# Side-chain replacements in an antibody Fv designed against an ArsR family regulator

The target was an ArsR family transcriptional regulator from Pseudomonas: MPLDLDEIIKALSHPVRRDILHWLKDPAVEFPDQYHSTEHGVCAGQIDQRCGLSQSTVSAHLATLQRAGLVSSQKIGQWHFFQRNEATIQAFLTQMSEEL

Starting Fv, with heavy (H:) and light (L:) chains each numbered sequentially: VH: EVKLHQSGAELVNPGASVKISCKAPGYDITRSFFEWVKQRPGHGLEWIGEIAAGNGKTNYNEKFKDKATFTADTSSNTAYMQLSSLTSDDSAVYYCAKGRMRYWGQGTTVTVSS VL: DIELTQSPSSMYASLGERVTITCKASQDISDFLNWFQQKPGKSPKTLIYHAKKLKDGVPSRFSGSGSGQDYSLIISSLEFEDMGIYYCLQAYNFPLTFGGGTKLELK

Folding the sequences together gives this model.
Amino acid sequence: MPLDLDEIIKALSHPVRRDILHWLKDPAVEFPDQYHSTEHGVCAGQIDQRCGLSQSTVSAHLATLQRAGLVSSQKIGQWHFFQRNEATIQAFLTQMSEEL
Amino acid sequence: EVKLHQSGAELVNPGASVKISCKAPGYDITRSFFEWVKQRPGHGLEWIGEIAAGNGKTNYNEKFKDKATFTADTSSNTAYMQLSSLTSDDSAVYYCAKGRMRYWGQGTTVTVSS
Amino acid sequence: DIELTQSPSSMYASLGERVTITCKASQDISDFLNWFQQKPGKSPKTLIYHAKKLKDGVPSRFSGSGSGQDYSLIISSLEFEDMGIYYCLQAYNFPLTFGGGTKLELK
């Protein structure tokens, strides 16, 4: 899929969304209470708690990141897991270094 | 190693309430989920529910939703469970646990007298 | 609610024996299963999480196996200190549920 640069830049313009992406780089360190394997990413409830914000507010942030292709999610049982889309993030960084 | 310390044994009258504490000294609980578990002789282990200490979100086992209430105080690194309208069926050992039950407290015995 | 059926409910085994305890879920739980040991008068202690991951500090004679609905706790060579009750727990869906327990006694 081609990158939507404007959507990515918009998604990155909020400090909470940048924090979420940063924390997802090292889930074992940043979410030490996550019981489930981090191979699927980090449970939404862990992200909500770490943000200290309402579930609905964090869900909106995660939806924005997902629309930009910066995270992906999957549901296993009751749990929604989020992880970085490293291919998209790397492609964005490469394109930015070429254009700027 | 995380150490969870629960409040002491309780002997209470029917119809009363009890509040059990679960302290994680020296540990910042704002990233912690606390679980509560009931154990009666002959009934095994029952999950009562959980609280996310960082935002206060709770999930109760439907069986206990009118019996148990969870709170957490992040400034004191303590989670709480209040049990209300006590009956003899509530006599049990109650455990707190953390990290989706990776770490367990020592248990609190609640005895409801006649 | 997801039911967990443990087998056997109790057993006797000799020192050095390989012991297998099973836990069958009423549906696929995608390896979201824990194993706990409880010694008399003590709180439960986590042995295995996520079906197969050994908690730090647990002896390597303990292991977990299985997938889907069928899981096992294995003690490769039973030691005296392994006496107690073993429980499985599913963390796939709320409410979290425990198996009925397996009491392990030494002959």

All structures and affinity changes below were predicted by computer, not measured.

## 1. H:Gly54Lys and L:Ala91Val

H:Gly54 in CDR-H2 and L:Ala91 in CDR-L3 made backbone hydrogen bonds to target Gln49 and Trp79, respectively. Predicted affinity was essentially unchanged, so the starting design remained the running best. Both bonds survived, probably because they needed no particular side chain. H:Lys54 also reached target Gly52, and L:Val91 added a backbone bond to target His36, without net benefit.

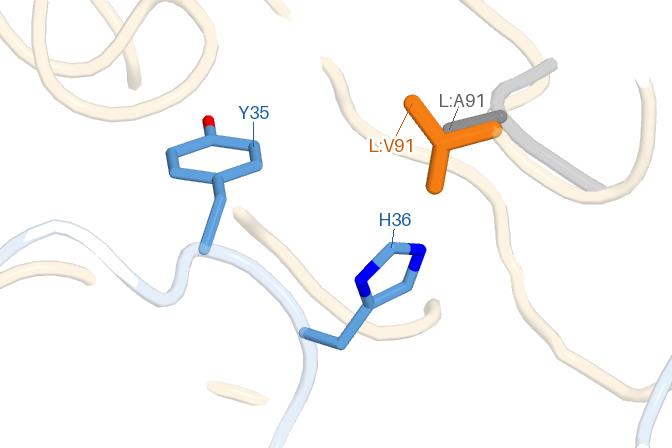
L:Ala91Val beside target Tyr35 and His36, with the old side chain gray, the new one orange and target residues blue. Dashes in these pictures mark polar contacts in a single prediction; some don't hold up in repeat predictions, and the text doesn't count them.

## 2. H:Arg31Phe and H:Phe33Trp

In CDR-H1, H:Arg31 lay against target Arg50 despite their like charges, while H:Phe33 rested on target Gly45, Gln46 and Gln49. Predicted affinity fell sharply. The variant could not be placed reliably on the target. Tryptophan may have been too bulky against this helix, although either replacement could have been responsible.

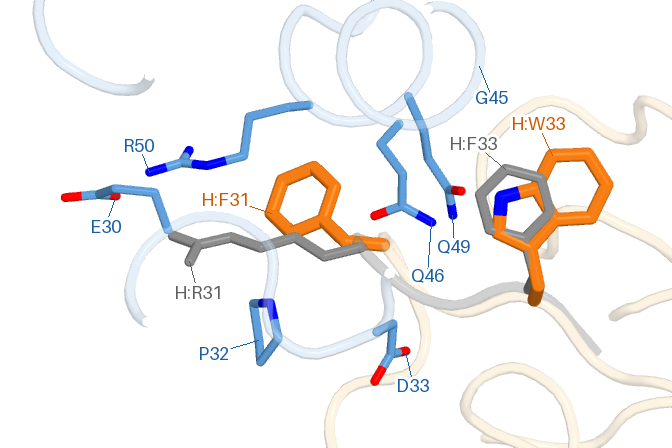
H:Arg31Phe and H:Phe33Trp near target Asp33, Gln46, Gln49 and Arg50.

## 3. L:Lys53Leu

L:Lys53 in CDR-L2 hydrogen-bonded to target Ser37. Replacing it made little difference to predicted affinity, and the variant was set aside. Leucine kept no stable target contact, suggesting that the bond had contributed little, as is common where water competes for polar groups.

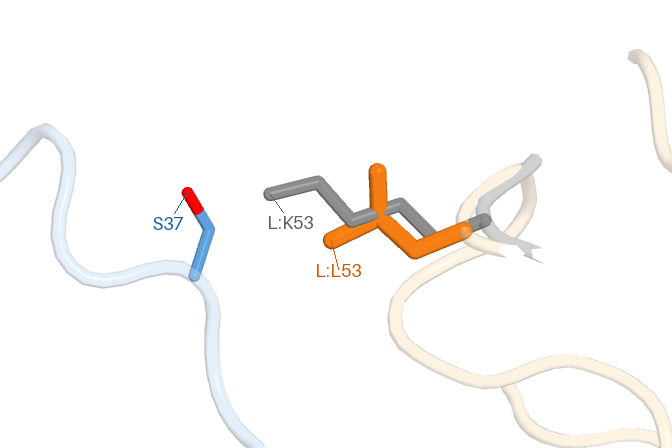
L:Lys53Leu beside target Ser37.

## 4. H:Phe33Tyr and H:Asn55Ser

H:Phe33 covered the target helix at Gln46 and Gln49, and H:Asn55 in CDR-H2 grazed target Asp48, Gln49 and Leu53. Predicted affinity was lower, and the binding geometry became uncertain. Tyrosine's added hydroxyl may have lacked room or a partner, but shortening H:Asn55 could also have mattered.

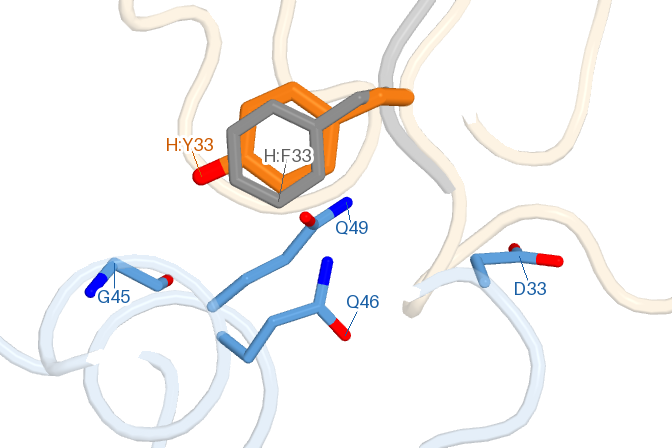
H:Phe33Tyr among target Asp33, Gly45, Gln46 and Gln49.

## 5. H:Ser32Asp and H:Phe33Leu

H:Ser32 hydrogen-bonded to target Asp33, as did the backbone of the neighboring H:Phe33. This pair brought a large decrease in predicted affinity, with no dependable model of the complex. The new aspartate plausibly repelled target Asp33, and leucine lacked the flat ring that had covered the helix.

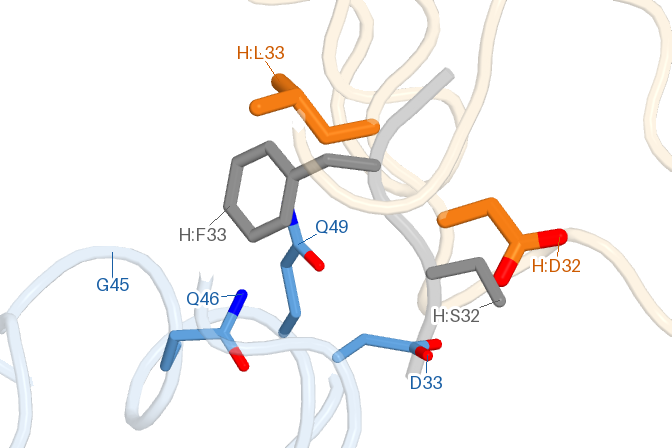
H:Ser32Asp and H:Phe33Leu near target Asp33, Gln46 and Gln49.

## 6. H:Ala52Tyr and H:Asn55Gln

H:Ala52 in CDR-H2 sat against target Gln49, which H:Asn55 only brushed. Predicted affinity was much lower, and the Fv's position was unresolved. Both replacements enlarged side chains facing the target, making crowding a reasonable explanation.

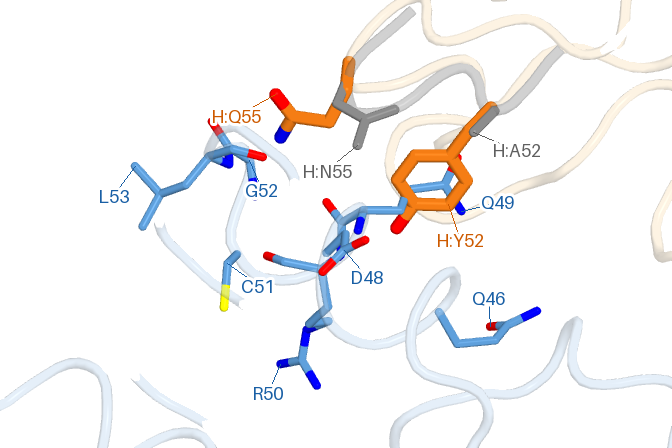
H:Ala52Tyr and H:Asn55Gln, overlaid on the earlier pose near target Asp48, Gln49 and Leu53.

## 7. H:Arg102Phe and L:Asn93Tyr

H:Arg102 in CDR-H3 touched target Tyr35 and hydrogen-bonded to the backbone of target Pro32 and Gln34. L:Asn93 in CDR-L3 bonded to the backbone of target Gln78. Predicted affinity increased, and this variant became the running best.

H:Phe102 made no lasting target contact, whereas L:Tyr93 lay across target Gly77 and Gln78. Glycine leaves the backbone accessible to a flat ring, which suggested a source for the gain, though this pair alone could not establish it.

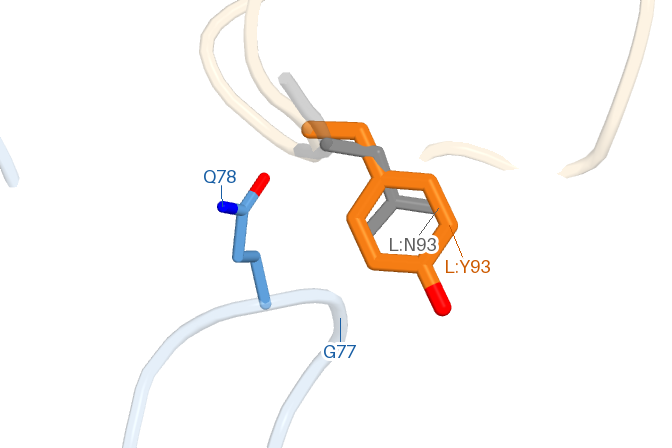
L:Asn93Tyr beside target Gly77 and Gln78.

## 8. H:Thr30Gln and H:Arg100Tyr

H:Thr30 in CDR-H1 skimmed target Gln49. H:Arg100 in CDR-H3 contacted target Tyr35 and bonded to the backbone of target Gln34. Predicted affinity held about level, and neither replacement was kept. H:Gln30 made a backbone bond to target Gln49, H:Tyr100 met target His36 and Trp79, and H:Tyr103 engaged target Tyr35. The new contacts apparently just offset those lost.

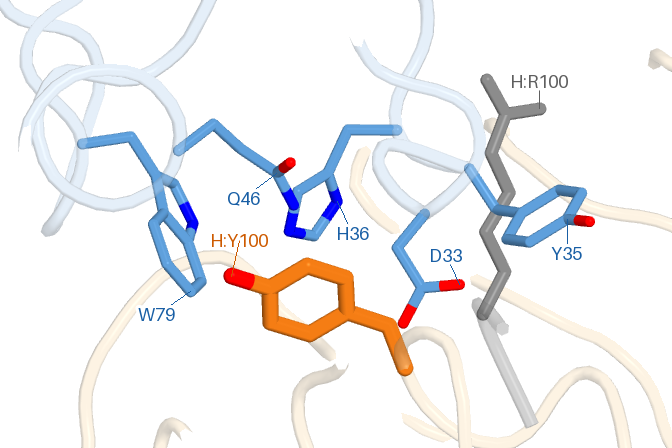
H:Arg100Tyr near target Tyr35, His36 and Trp79, with the old binder overlaid on the new pose.

## 9. H:Phe33Arg and L:Lys53Val

H:Phe33 still rested on the target helix, while L:Lys53 bonded to target Ser37 and now formed a salt bridge with target Glu39. Predicted affinity decreased steeply, and no trustworthy binding arrangement emerged. Because leucine had been tolerated at L:53, suspicion fell mainly on exchanging the ring at H:33 for a flexible, charged side chain.

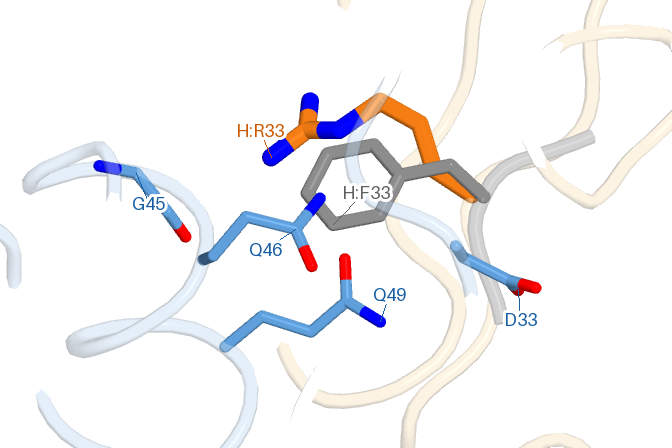
H:Phe33Arg among target Asp33, Gly45, Gln46 and Gln49.

## 10. L:Tyr93Asp

L:Tyr93 covered target Gly77 and Gln78. With aspartate there, predicted affinity was lower, so tyrosine stayed. L:Asp93 hydrogen-bonded to target Gln78 but gave up the ring's packing, and L:Phe94 lost its backbone bond to the same glutamine. Covering this loop seemed more valuable than hydrogen-bonding to it from L:93.

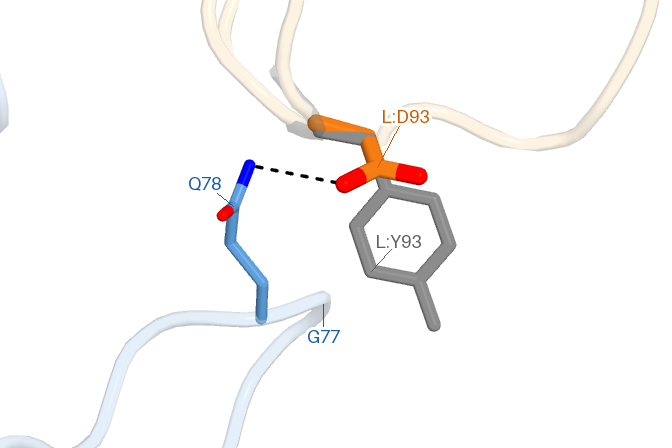
L:Tyr93Asp beside target Gly77 and Gln78.

## 11. H:Asn55Gln and L:Ser30Met

H:Asn55 lightly touched target Asp48, Gln49 and Leu53, and L:Ser30 in CDR-L1 just reached target Ile76. A large drop in predicted affinity followed, leaving the docking uncertain. Such faint contacts did not explain the loss, although the longer side chains may have lacked space.

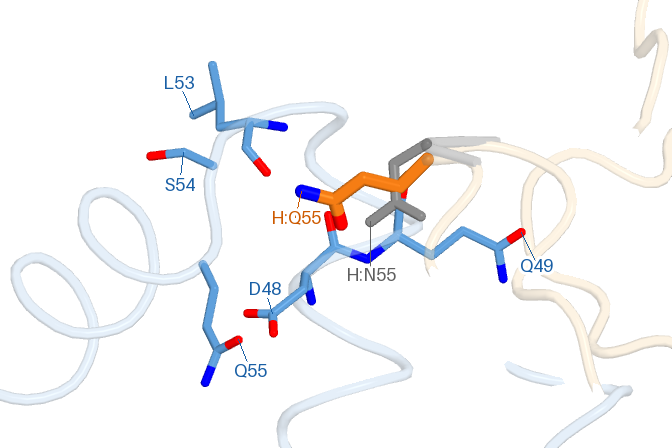
H:Asn55Gln, overlaid on the earlier pose near target Asp48, Gln49 and Leu53.

## 12. H:Arg31Glu and H:Lys57Tyr

H:Arg31 lay against target Arg50, and H:Lys57 in CDR-H2 grazed target Gln55. Predicted affinity decreased, and the complex could not be modelled with confidence. Glutamate might have attracted target Arg50, but target Glu30 was also nearby and could have repelled it. The tyrosine's effect could not be separated.

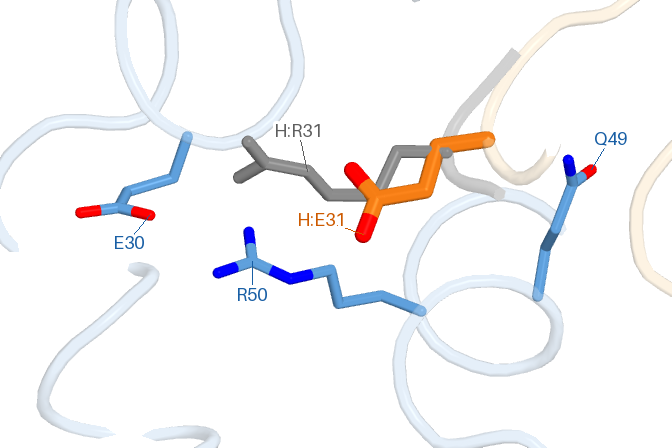
H:Arg31Glu near target Glu30, Gln49 and Arg50.

## 13. H:Lys57Tyr and L:His50Arg

H:Lys57 had only marginal contact with target Gln55, whereas L:His50 in CDR-L2 sat against target Ser37. Predicted affinity was far lower, with no clear binding mode. Arginine may have fitted poorly in place of the compact ring, but H:Lys57Tyr, common to this variant and the previous one, was also suspect.

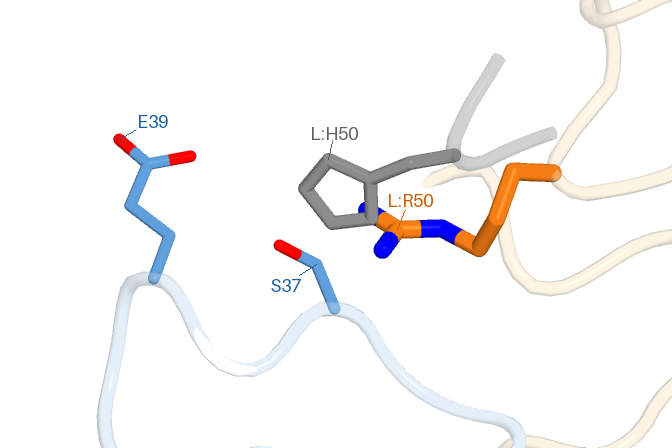
L:His50Arg near target Ser37 and Glu39.

## 14. H:Phe102Arg

H:Phe102 had no persistent target contact, and this replacement restored the original residue. Predicted affinity scarcely moved, so the running best kept phenylalanine. Arginine regained its contact with target Tyr35 and its bond to the backbone of target Pro32, apparently to little effect. Because this variant differed from the start only by L:Asn93Tyr, it tied the gain in variant 7 to the tyrosine.

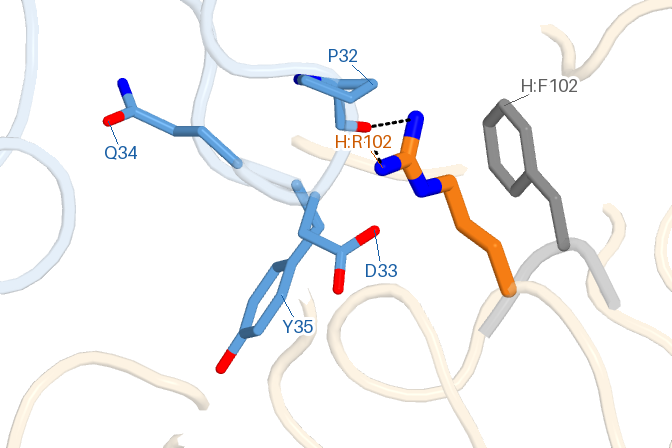
H:Phe102Arg near target Pro32, Gln34 and Tyr35.

## 15. H:Thr30Ser and L:Phe94Asp

H:Thr30 brushed target Gln49, while L:Phe94 in CDR-L3 nestled against target Gln78 and Trp79. Predicted affinity decreased greatly, and the variant's placement was unreliable. Setting a carboxylate against tryptophan, in place of a hydrophobic ring, was the likelier cause, though it was not tested alone.

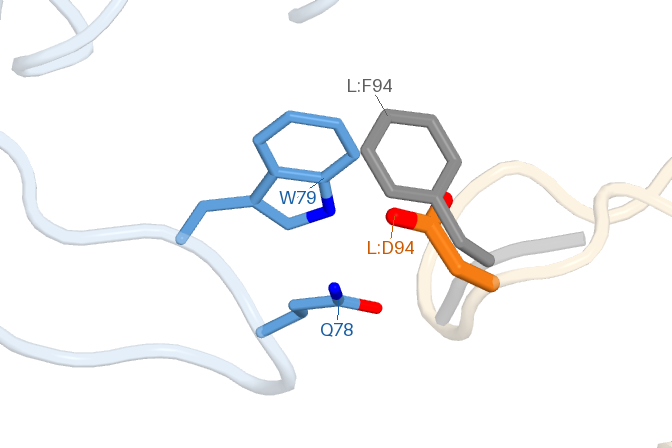
L:Phe94Asp, overlaid on the earlier pose beside target Gln78 and Trp79.

## 16. H:Arg100Gly and L:Ala91Met

H:Arg100 contacted target Tyr35 and the backbone of target Gln34, and L:Ala91 made backbone bonds to target His36 and Trp79. Predicted affinity was higher, and both replacements entered the running best.

H:Gly100 only skimmed target Asp33 and Tyr35. L:Met91 kept both backbone bonds and reached target Tyr35, a contact that valine had not made in variant 1. Methionine may have supplied hydrophobic packing while glycine made room, but neither could be credited separately.

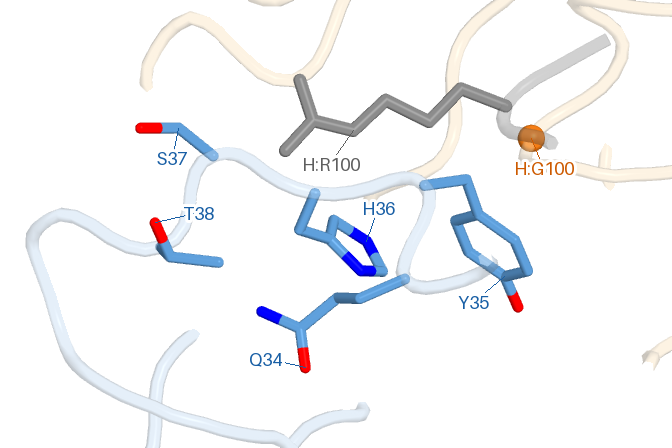
H:Arg100Gly near target Gln34, Tyr35 and His36.

## 17. H:Ala52Ser and L:Tyr92Arg

H:Ala52 touched target Gln49. L:Tyr92 in CDR-L3 lay against target Ile76 and Gly77, with backbone bonds to target Gln78 and Trp79. Predicted affinity was markedly lower, and no convincing complex was obtained. Losing the ring may have unsettled this closely bonded loop, although the added hydroxyl at H:52 could have contributed.

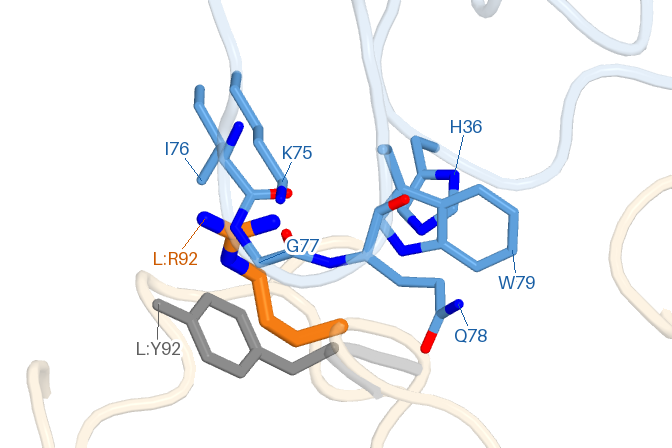
L:Tyr92Arg, overlaid on the earlier pose near target Ile76, Gly77, Gln78 and Trp79.

## 18. L:Phe94Leu

L:Phe94 contacted target Gln78 and Trp79 and made a backbone bond to the glutamine. Leucine increased predicted affinity and joined the running best. It preserved those contacts, while H:Ser32, H:Phe33 and H:Glu35 gained interactions with target Gln49, Asp33 and Tyr35, respectively. The local contacts did not explain the gain, but a smaller hydrophobic side chain may have let the Fv settle closer.

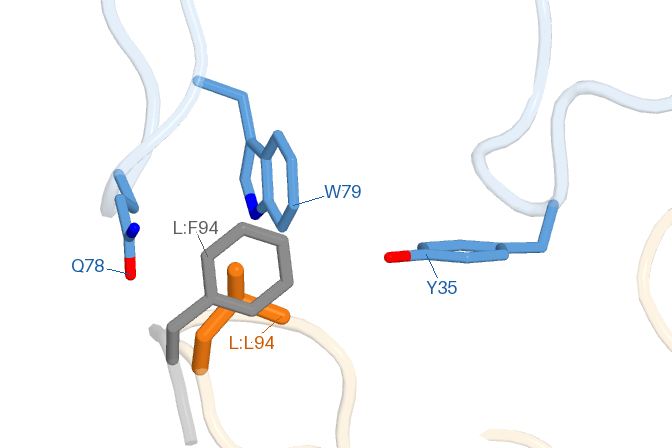
L:Phe94Leu near target Tyr35, Gln78 and Trp79.

## What the predictions favored

Variant 18 was the best overall, carrying H:Arg100Gly, H:Arg102Phe, L:Ala91Met, L:Asn93Tyr and L:Phe94Leu. Its predicted affinity was far higher than the starting design's, and its interface was modelled with moderate confidence.

Final sequence: VH: EVKLHQSGAELVNPGASVKISCKAPGYDITRSFFEWVKQRPGHGLEWIGEIAAGNGKTNYNEKFKDKATFTADTSSNTAYMQLSSLTSDDSAVYYCAKGGMFYWGQGTTVTVSS VL: DIELTQSPSSMYASLGERVTITCKASQDISDFLNWFQQKPGKSPKTLIYHAKKLKDGVPSRFSGSGSGQDYSLIISSLEFEDMGIYYCLQMYYLPLTFGGGTKLELK

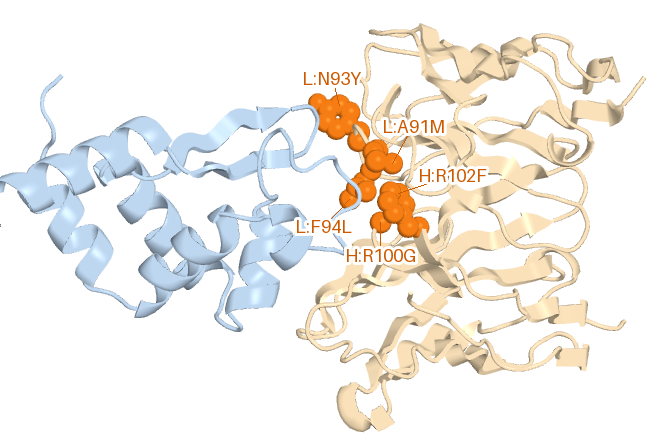
The final complex, with the target pale blue, the binder pale orange and side chains that differ from the start as orange spheres.

The predictions favored aromatic and hydrophobic cover for target Ile76 through Trp79, supported by backbone hydrogen bonds from CDR-L3. Tyrosine at L:93 and leucine at L:94 had the clearest support, alongside the retained rings of L:Phe32 and L:Tyr92. Around target Tyr35 and His36, methionine at L:91 was favored in combination with glycine at H:100.

On the heavy chain, the favored arrangement kept H:Phe33 against target Gln46 and Gln49, small H:Ser32 and H:Ala52 nearby, and a salt bridge from H:Lys98 to target Asp33. The side chains at L:53 and H:102 mattered little in the replacements tested singly.

The predictions argued against putting charged residues at L:92, L:93 or L:94, placing an acid near target Asp33, or replacing H:Phe33. Changes at H:52, H:55 and H:57 also accompanied lower predicted affinity. Except at L:93, these cautions rested on paired replacements, so they marked risks without proving individual causes.